The starting design was a nanobody modelled against a DUF6894 domain-containing protein, where it sat across an acidic loop, the adjoining strands and one face of a helix.

Target sequence: MPRFFFSIVSGQHILDDDEGSDLASLDQAIEEARKDARELMSEAILQGHDISEGCVVIRDSARELLKVVPFADALDRKP

Starting nanobody: DVQLQASGGGSVQAGGSLRLSCVASQNIFLFLRIGWYRQVPGSQRERVALIRISHIYYAGSVEGRFTISRDNAKNSIYLQMNNLKPEDSAVYYCRASGSGVYWGQGTQVTVSS

This is the structural model for those sequences.
Amino acid sequence: MPRFFFSIVSGQHILDDDEGSDLASLDQAIEEARKDARELMSEAILQGHDISEGCVVIRDSARELLKVVPFADALDRKP
Amino acid sequence: DVQLQASGGGSVQAGGSLRLSCVASQNIFLFLRIGWYRQVPGSQRERVALIRISHIYYAGSVEGRFTISRDNAKNSIYLQMNNLKPEDSAVYYCRASGSGVYWGQGTQVTVSS
């Protein structure tokens, strides 16, 4: 199983991932990052904060960038 | 600067249950990963269960028997360990990471046949 590393960048905070997660594909990693983004935004809203400018950064075992998932992109678009 | 305090270890017979607790000195929502590791003397610490934001992961050897949970209001995580086996005997540590890596003191779990 490939290993993916999920770092969080939100305002002045950077949370680094030193362990990673074993997932079947990059597509699965992107979907997990989208759920993480929604969870973080939900908790922030309850505390009166807007963190929609943040993102999840997905890297491989070599620490090479695979995808940047903006928090705002985790929300469905409205017609 | 983050302090983690683990508790709830003890001795039980095989098939028994224990619940471990870990209390953090800061809001646990601020960590990327928080969870439980265990170590048998002479071996490396192994990942048992952890929470990464919205996702929960278990080691294959404990899946279905152990449940990790968190209570953000109490800055705590828990490990409910059911159907314990002698091979689960170890020192259990809680760990938090994100802006740094922090370990709690271990709590001994001993499972007898």
């Amino acid at each position: 199983m490939p290993r993916f590393f999920f770092s969080i960048v939100s305002g002045q905070h950077i949370l680094d991932d030193d362990e990673g997660s074993d997932l079947a594909s990059l597509d699965q990693a992107i979907e997990e990052a989208r759920k993480d983004a929604r969870e973080l935004m939900s908790e922030a809203i309850l505390q009166g904060h807007d963190i929609s400018e943040g993102c999840v950064v997905i890297r491989d075992s070599a620490r090479e960038l695979l995808k940047v998932v903006p928090f705002a992109d985790a929300l469905d678009r409205k017609p | 600067d983050v302090q983690l305090q683990a508790s709830g270890g003890g001795s039980v017979q095989a098939g028994g249950s224990l619940r471990l607790s870990c209390v953090a000195s800061q809001n646990i929502f601020l960590f990327l990963r928080i969870g439980w590791y265990r170590q048998v003397p002479g071996s490396q610490r192994e990942r048992v269960a952890l929470i990464r934001i919205s996702h929960i992961y278990y080691a294959g050897s404990v899946e279905g028997r152990f449940t990790i949970s968190r209570d953000n209001a109490k800055n705590s995580i828990y490990l409910q360990m059911n159907n314990l086996k002698p091979e689960d005997s170890a020192v259990y540590y809680c760990r938090a990471s994100g802006s740094g890596v922090y370990w709690g003191q271990g709590t001994q779990v001993t499972v007898s046949s």

Residues are numbered sequentially along each chain, not by an antibody scheme. All structures and outcomes described here were computed, and none was checked by experiment.

At the target's loop, binder R33 formed a salt bridge with D17, binder R95 paired with D18 and E19, and the framework residues Y37 and R47 also reached target E19. CDR2, from R52 to H55, lay against the target's helix around E32, D36 and E39. In CDR1, F29 rested on target E43, and L32 on target L15 and D17. Each mutant was compared with its parent, the best design up to that point.

## R95H

The mutation R95H replaced the CDR3 arginine that formed salt bridges with target D18 and E19 and lay against E19. With histidine there, binding was predicted to be poorer, and the parent was kept.

H95 made only a hydrogen bond to target E19. Neighbouring CDR3 residues found new hydrogen bonds to the loop, while binder G98 lost its bond to target D16 and binder H55 lost those to the helix. The new bonds apparently could not replace a positive charge beside the acidic side chains.

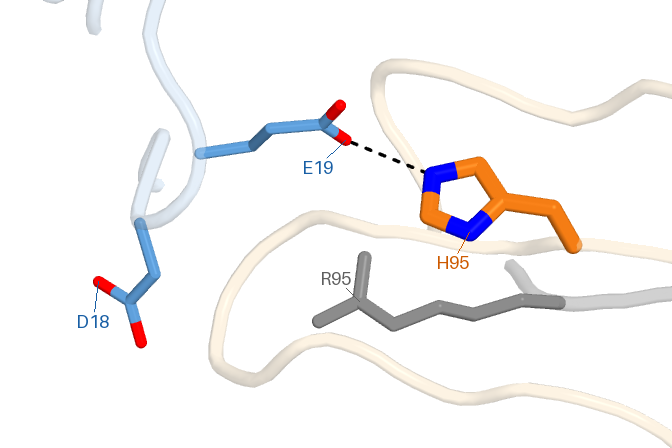
R95H beside target D18 and E19, with the old side chain in gray, the new one in orange and target residues in blue. In every panel, a dashed line is a polar contact in that particular model; the text goes by what most predictions agree on, which may be fewer bonds.

## S54G

In CDR2, S54G removed a serine that touched target E39 and hydrogen-bonded to target D36 through both backbone and side chain. The mutant showed essentially unchanged predicted binding and was not carried forward.

G54 kept the backbone bond to target D36 and added one to K35. This suggested that the serine hydroxyl was dispensable, or that the new bond made up for it.

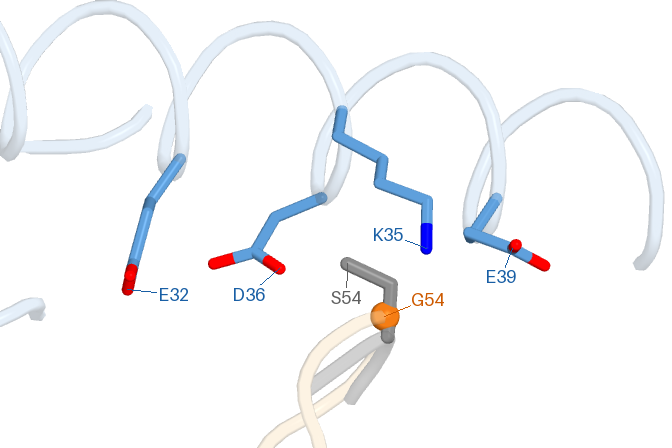
S54G with target E32, K35, D36 and E39.

## R95K

R95K put lysine in place of the arginine paired with target D18 and E19. No real effect on affinity was expected, so arginine stayed.

K95 preserved the salt bridges, although it no longer lay against target E19, and binder S97 gained a hydrogen bond to target D18. Unlike histidine, lysine is reliably charged at neutral pH, so a positive charge on a long side chain seemed to be what mattered.

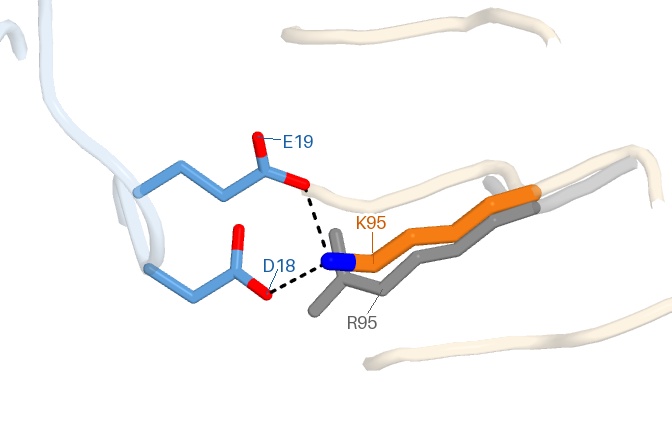
R95K with target D18 and E19.

## S99R

S99R lengthened a CDR3 residue that only grazed target I14 and L15. By the prediction, this left the nanobody binding more tightly, and the mutant became the parent.

R99 lay against target L15. Arginine has a hydrocarbon stem that can cover a nonpolar side chain beyond the reach of serine, which may explain the gain. Its charge may also have suited this acidic target, although no new salt bridge appeared.

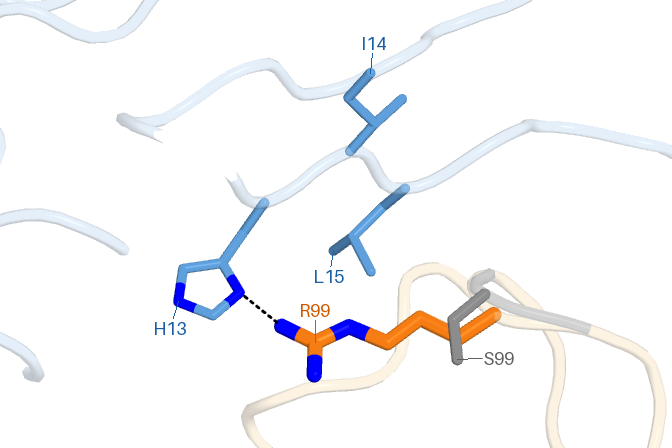
S99R with target H13, I14 and L15.

## R95N

In the parent now carrying R99, R95N exchanged the arginine bridging target D18 and E19 for a short, neutral amide. Relative to that parent, it sharply lowered predicted affinity and was discarded.

N95 had no stable contact with the target, and binder Y37 lost its hydrogen bond to target E19. Binder R33 picked up a salt bridge to E19, but that was evidently too little. Asparagine probably lacked both the reach and the charge for this site.

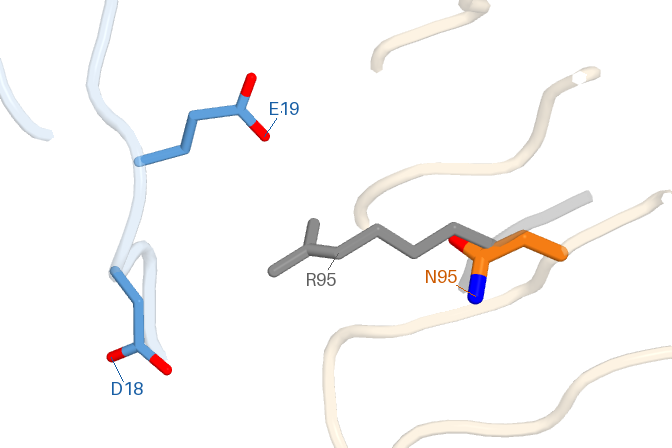
R95N with target D18 and E19.

## G98P

G98P altered the CDR3 glycine whose backbone hydrogen-bonded to the backbone of target D16. With proline, the nanobody was expected to bind far less tightly, and glycine was retained.

P98 merely brushed target L15 and D16, and the backbone bond was gone, as was the one from binder S54 to target D36. Proline has no amide hydrogen to donate and restricts the shape of the chain. Either property could have broken this close backbone pairing.

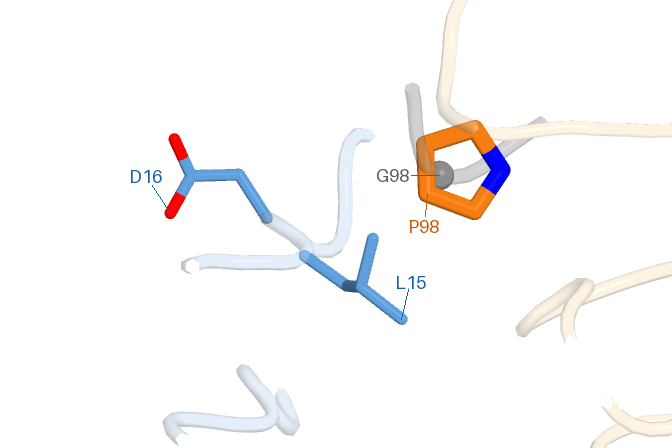
G98P with target L15 and D16.

## S54A

S54A took the hydroxyl off a serine that, in the current parent, touched target K35 and E39 and hydrogen-bonded to D36. Once this mutation was made, binding was predicted to be better, and A54 joined R99 in the parent.

A54 kept the backbone bond to target D36 and nestled against K35, D36 and E39. A hydroxyl must shed water to enter an interface, so its hydrogen bonds may bring little net benefit. The methyl group probably filled the space without that cost, while offering packing that glycine could not.

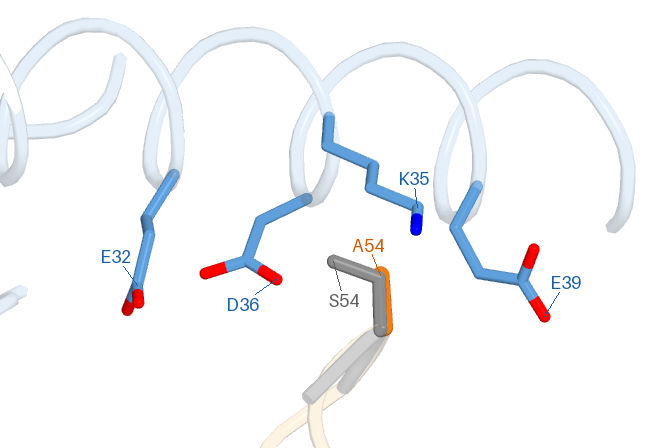
S54A with target E32, K35, D36 and E39.

## R95F

R95F placed an aromatic ring where arginine had made salt bridges with target D18 and E19. This mutant showed reduced binding in the model and was set aside.

F95 hardly reached target E19, and the hydrogen bond from binder Y37 to that glutamate disappeared. Bulk seemed to be no substitute for charge, although the contacts did not explain why the setback was smaller than with asparagine.

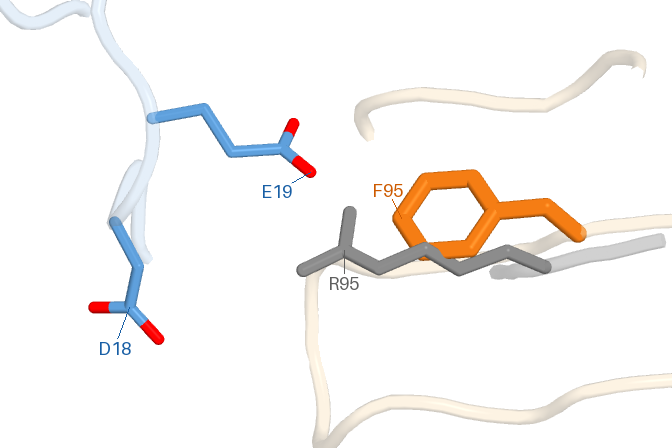
R95F with target D18 and E19.

## H55N

H55N changed a CDR2 histidine that lay against target E32 and K35 and hydrogen-bonded to D36 and the backbone of E32. The computed effect on affinity was negligible, and the parent kept histidine.

N55 reproduced the hydrogen bonds and still touched target E32, though not K35, while binder A54 lost its packing against target D36. Asparagine can donate hydrogen bonds much as histidine does, which probably mattered more here than the ring.

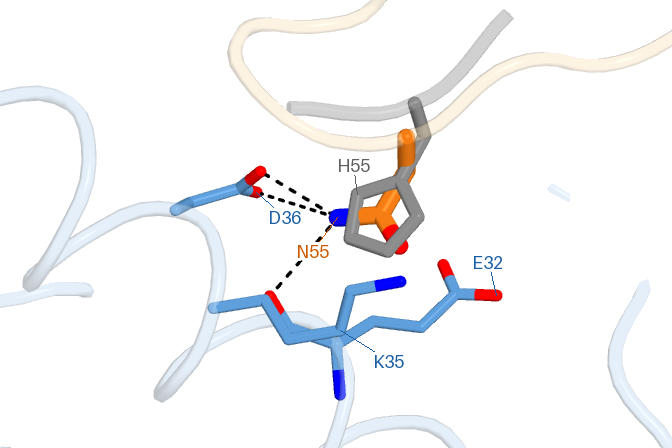
H55N with target E32, K35 and D36.

## L32I

In CDR1, L32I moved the branch point of a side chain that rested on target L15 and D17. This probably left the nanobody binding less tightly, according to the model, so leucine remained.

I32 touched a broader patch, made up of target S7, I8, L15, D16 and D17, so lost contact did not account for the result. Branching next to the backbone may have made for a strained fit.

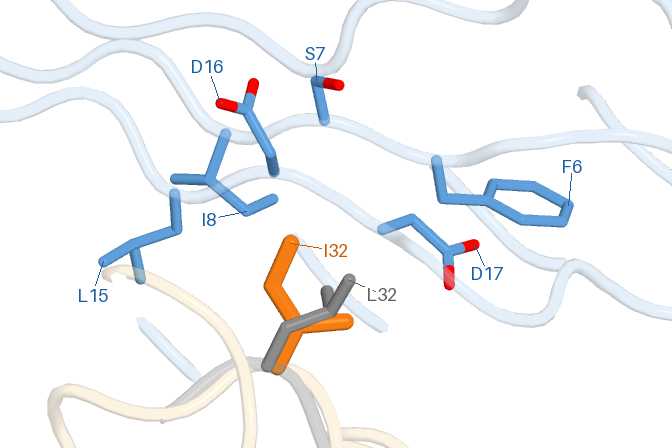
L32I with target F6, S7, I8, L15, D16 and D17.

## L32F

L32F enlarged the same leucine, again where it met target L15 and D17. Against the parent, the mutation lowered modelled affinity and was not adopted.

F32 reached target F6 and I8 and kept D17, but it left L15, and binder I53 lost contact with target I8. The ring may have competed with I53 for space. Together with L32I, this suggested that the site was sensitive to shape as well as to hydrophobicity.

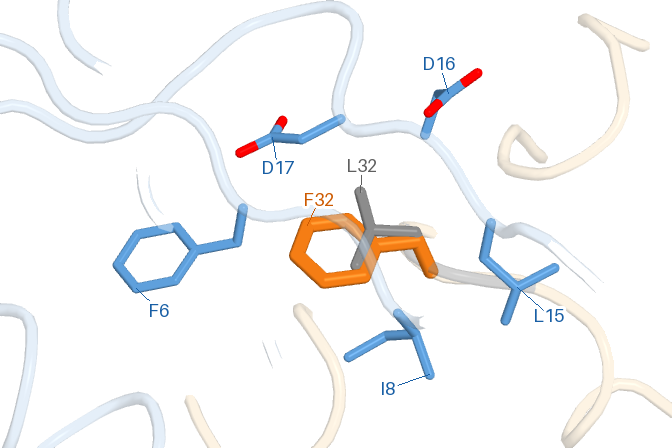
L32F with target F6, I8, L15, D16 and D17.

## F31Y

F31Y added a hydroxyl to a CDR1 ring that made only glancing contact with target L15. With tyrosine, the nanobody was expected to bind about as tightly, and the parent stood.

Y31 was just as marginal to target L15. The position appeared to lie at the edge of the interface, where the hydroxyl found no partner.

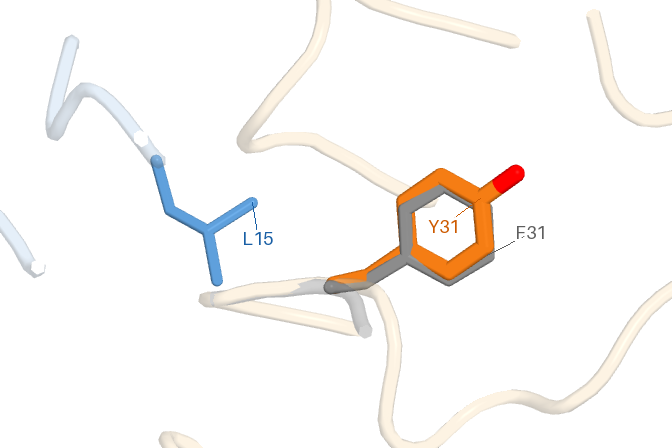
F31Y with target L15.

## L30M

L30M swapped another CDR1 residue that scarcely met target L15 for a more flexible, unbranched one. With this mutation, predicted binding was comparable, so it was not taken forward.

M30 likewise only skimmed target L15. Trading one nonpolar side chain for another presumably changed little so far from the centre of the interface.

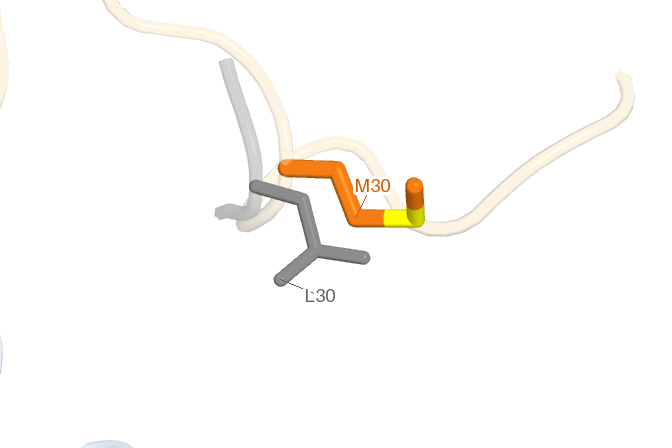
L30M, with no target residue near enough to be drawn.

## I53L

I53L rearranged the CDR2 side chain that sat against target I8, D36, E39 and L40. The mutant showed greatly reduced predicted binding, and isoleucine was kept.

L53 still touched target I8, D36 and L40 but lost E39, and binder A54 no longer packed against target D36. Isoleucine's shape may have seated CDR2 on the helix, although these modest changes did not fully explain so large a drop.

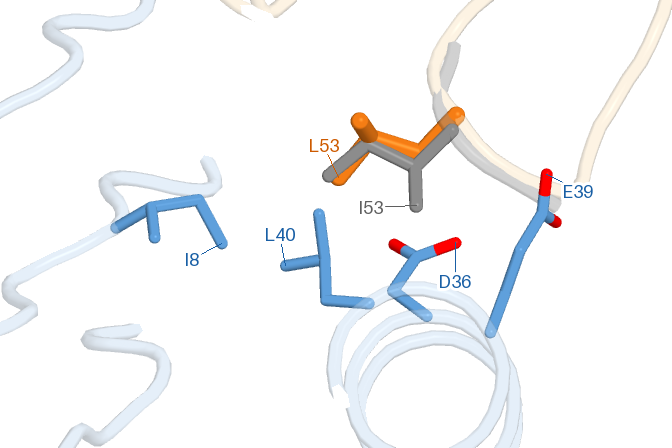
I53L with target I8, D36, E39 and L40.

## L30N

L30N put a polar amide in place of the leucine that lay just at the fringe of target L15. The predicted effect on affinity was beneficial, and N30 entered the parent alongside A54 and R99.

N30 itself made no more contact than leucine had. Elsewhere, binder F29 gained packing against target E39, while binder I53 lost target I8 and binder H55 lost its bond to the backbone of target E32. The contacts gave no clear cause. Asparagine may have shifted the CDR1 loop in a way that methionine did not.

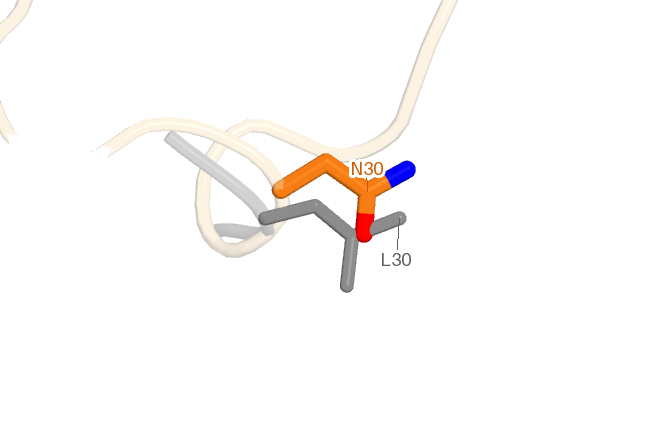
L30N, with no target residue near enough to be drawn.

## R52L

R52L removed a CDR2 arginine that lay against target F6, hydrogen-bonded to S21 and formed salt bridges with E32 and D36. In the prediction, this left the nanobody binding far less tightly, and the mutant was dropped.

It could not be placed on the target with confidence, so no new contacts could be read. A short nonpolar side chain would be unable to pair with the helix's acidic residues, which was the likely cause.

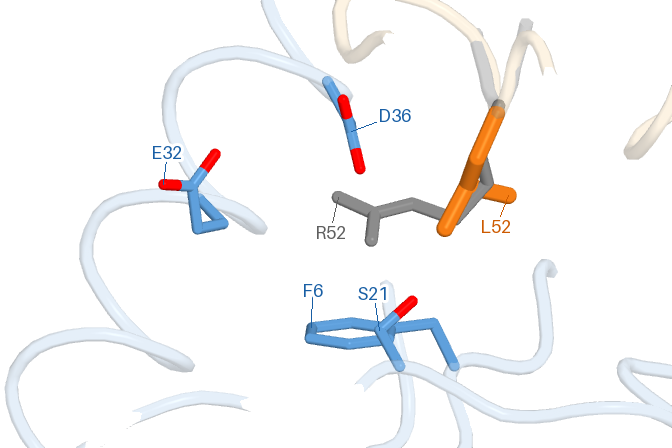
R52L with target F6, S21, E32 and D36.

## A54F

A54F introduced a large ring where alanine fitted against target K35, D36 and E39, with a backbone bond to D36. Compared with the parent, it lowered computed affinity steeply, and alanine stayed.

F54 retained the backbone bond and touched target K35 and E39, but no longer packed against D36. Binder H55 regained its bond to the backbone of target E32. Since glycine, serine and alanine had all been accommodated, the ring was probably too large to sit so near the helix.

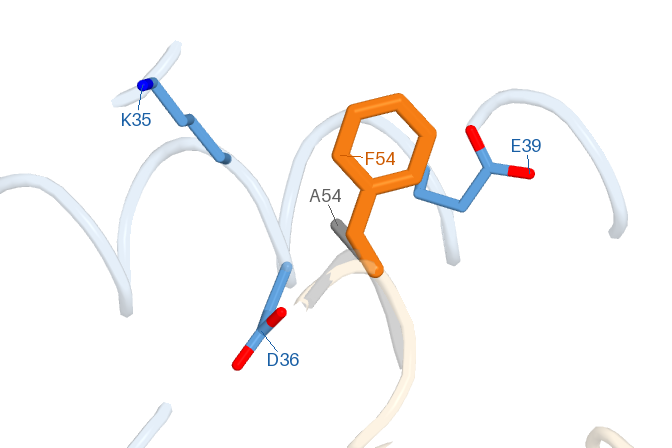
A54F with target K35, D36 and E39.

## R52F

R52F substituted an aromatic ring for the arginine that linked target F6, S21, E32 and D36. With phenylalanine, the nanobody was expected to bind much less tightly, and the parent was unchanged.

F52 kept the contact with target F6, and binder I53 regained target I8, but the salt bridges and the hydrogen bond vanished. As with leucine, nonpolar packing seemed unable to replace arginine's charged end.

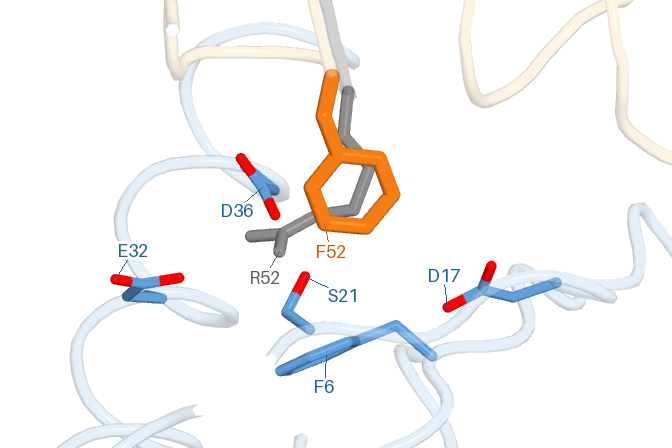
R52F with target F6, D17, S21, E32 and D36.

## The resulting design

The best design carried L30N, S54A and S99R. It was predicted to bind far better than the starting nanobody, and its interface was modelled with confidence.

Final nanobody: DVQLQASGGGSVQAGGSLRLSCVASQNIFNFLRIGWYRQVPGSQRERVALIRIAHIYYAGSVEGRFTISRDNAKNSIYLQMNNLKPEDSAVYYCRASGRGVYWGQGTQVTVSS

In this complex, binder R99 lay against target H13 and L15 and hydrogen-bonded to H13, while binder F29 spread over target E39, L40 and E43.

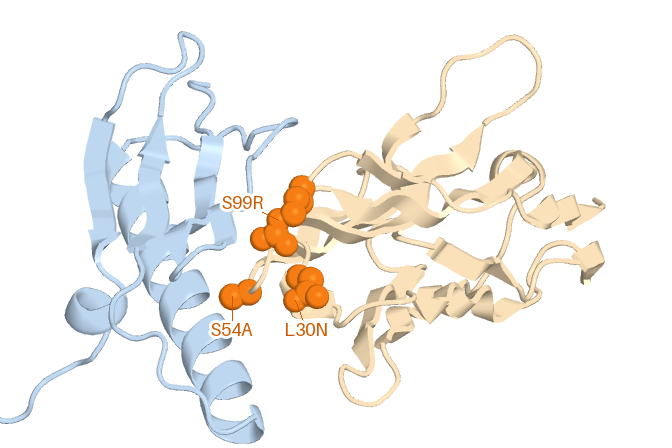
The whole final complex, with the target in pale blue, the binder in pale orange and the side chains that differ from the start as orange spheres.

Above all, the predictions favored long, positively charged side chains facing the target's acidic clusters. That meant arginine at binder position 52 for target E32 and D36, and arginine or lysine at position 95 for target D18 and E19. Binder R33, Y37, R47 and R70 also met acidic residues, although no mutation tested them.

Around these charges, the predictions favored a close fit on the binder's side: leucine at 32, isoleucine at 53, a small alanine at 54, a hydrogen-bond donor such as histidine or asparagine at 55, and glycine at 98 to pair with the target's backbone. At the edges, arginine at 99 and asparagine at 30 were preferred, and position 31 accepted phenylalanine or tyrosine.

The predictions argued against neutral residues at binder positions 52 and 95, proline at 98 and a bulky ring at 54. They also disfavored reshaping the side chains at 32 and 53, even by an exchange as mild as that between leucine and isoleucine.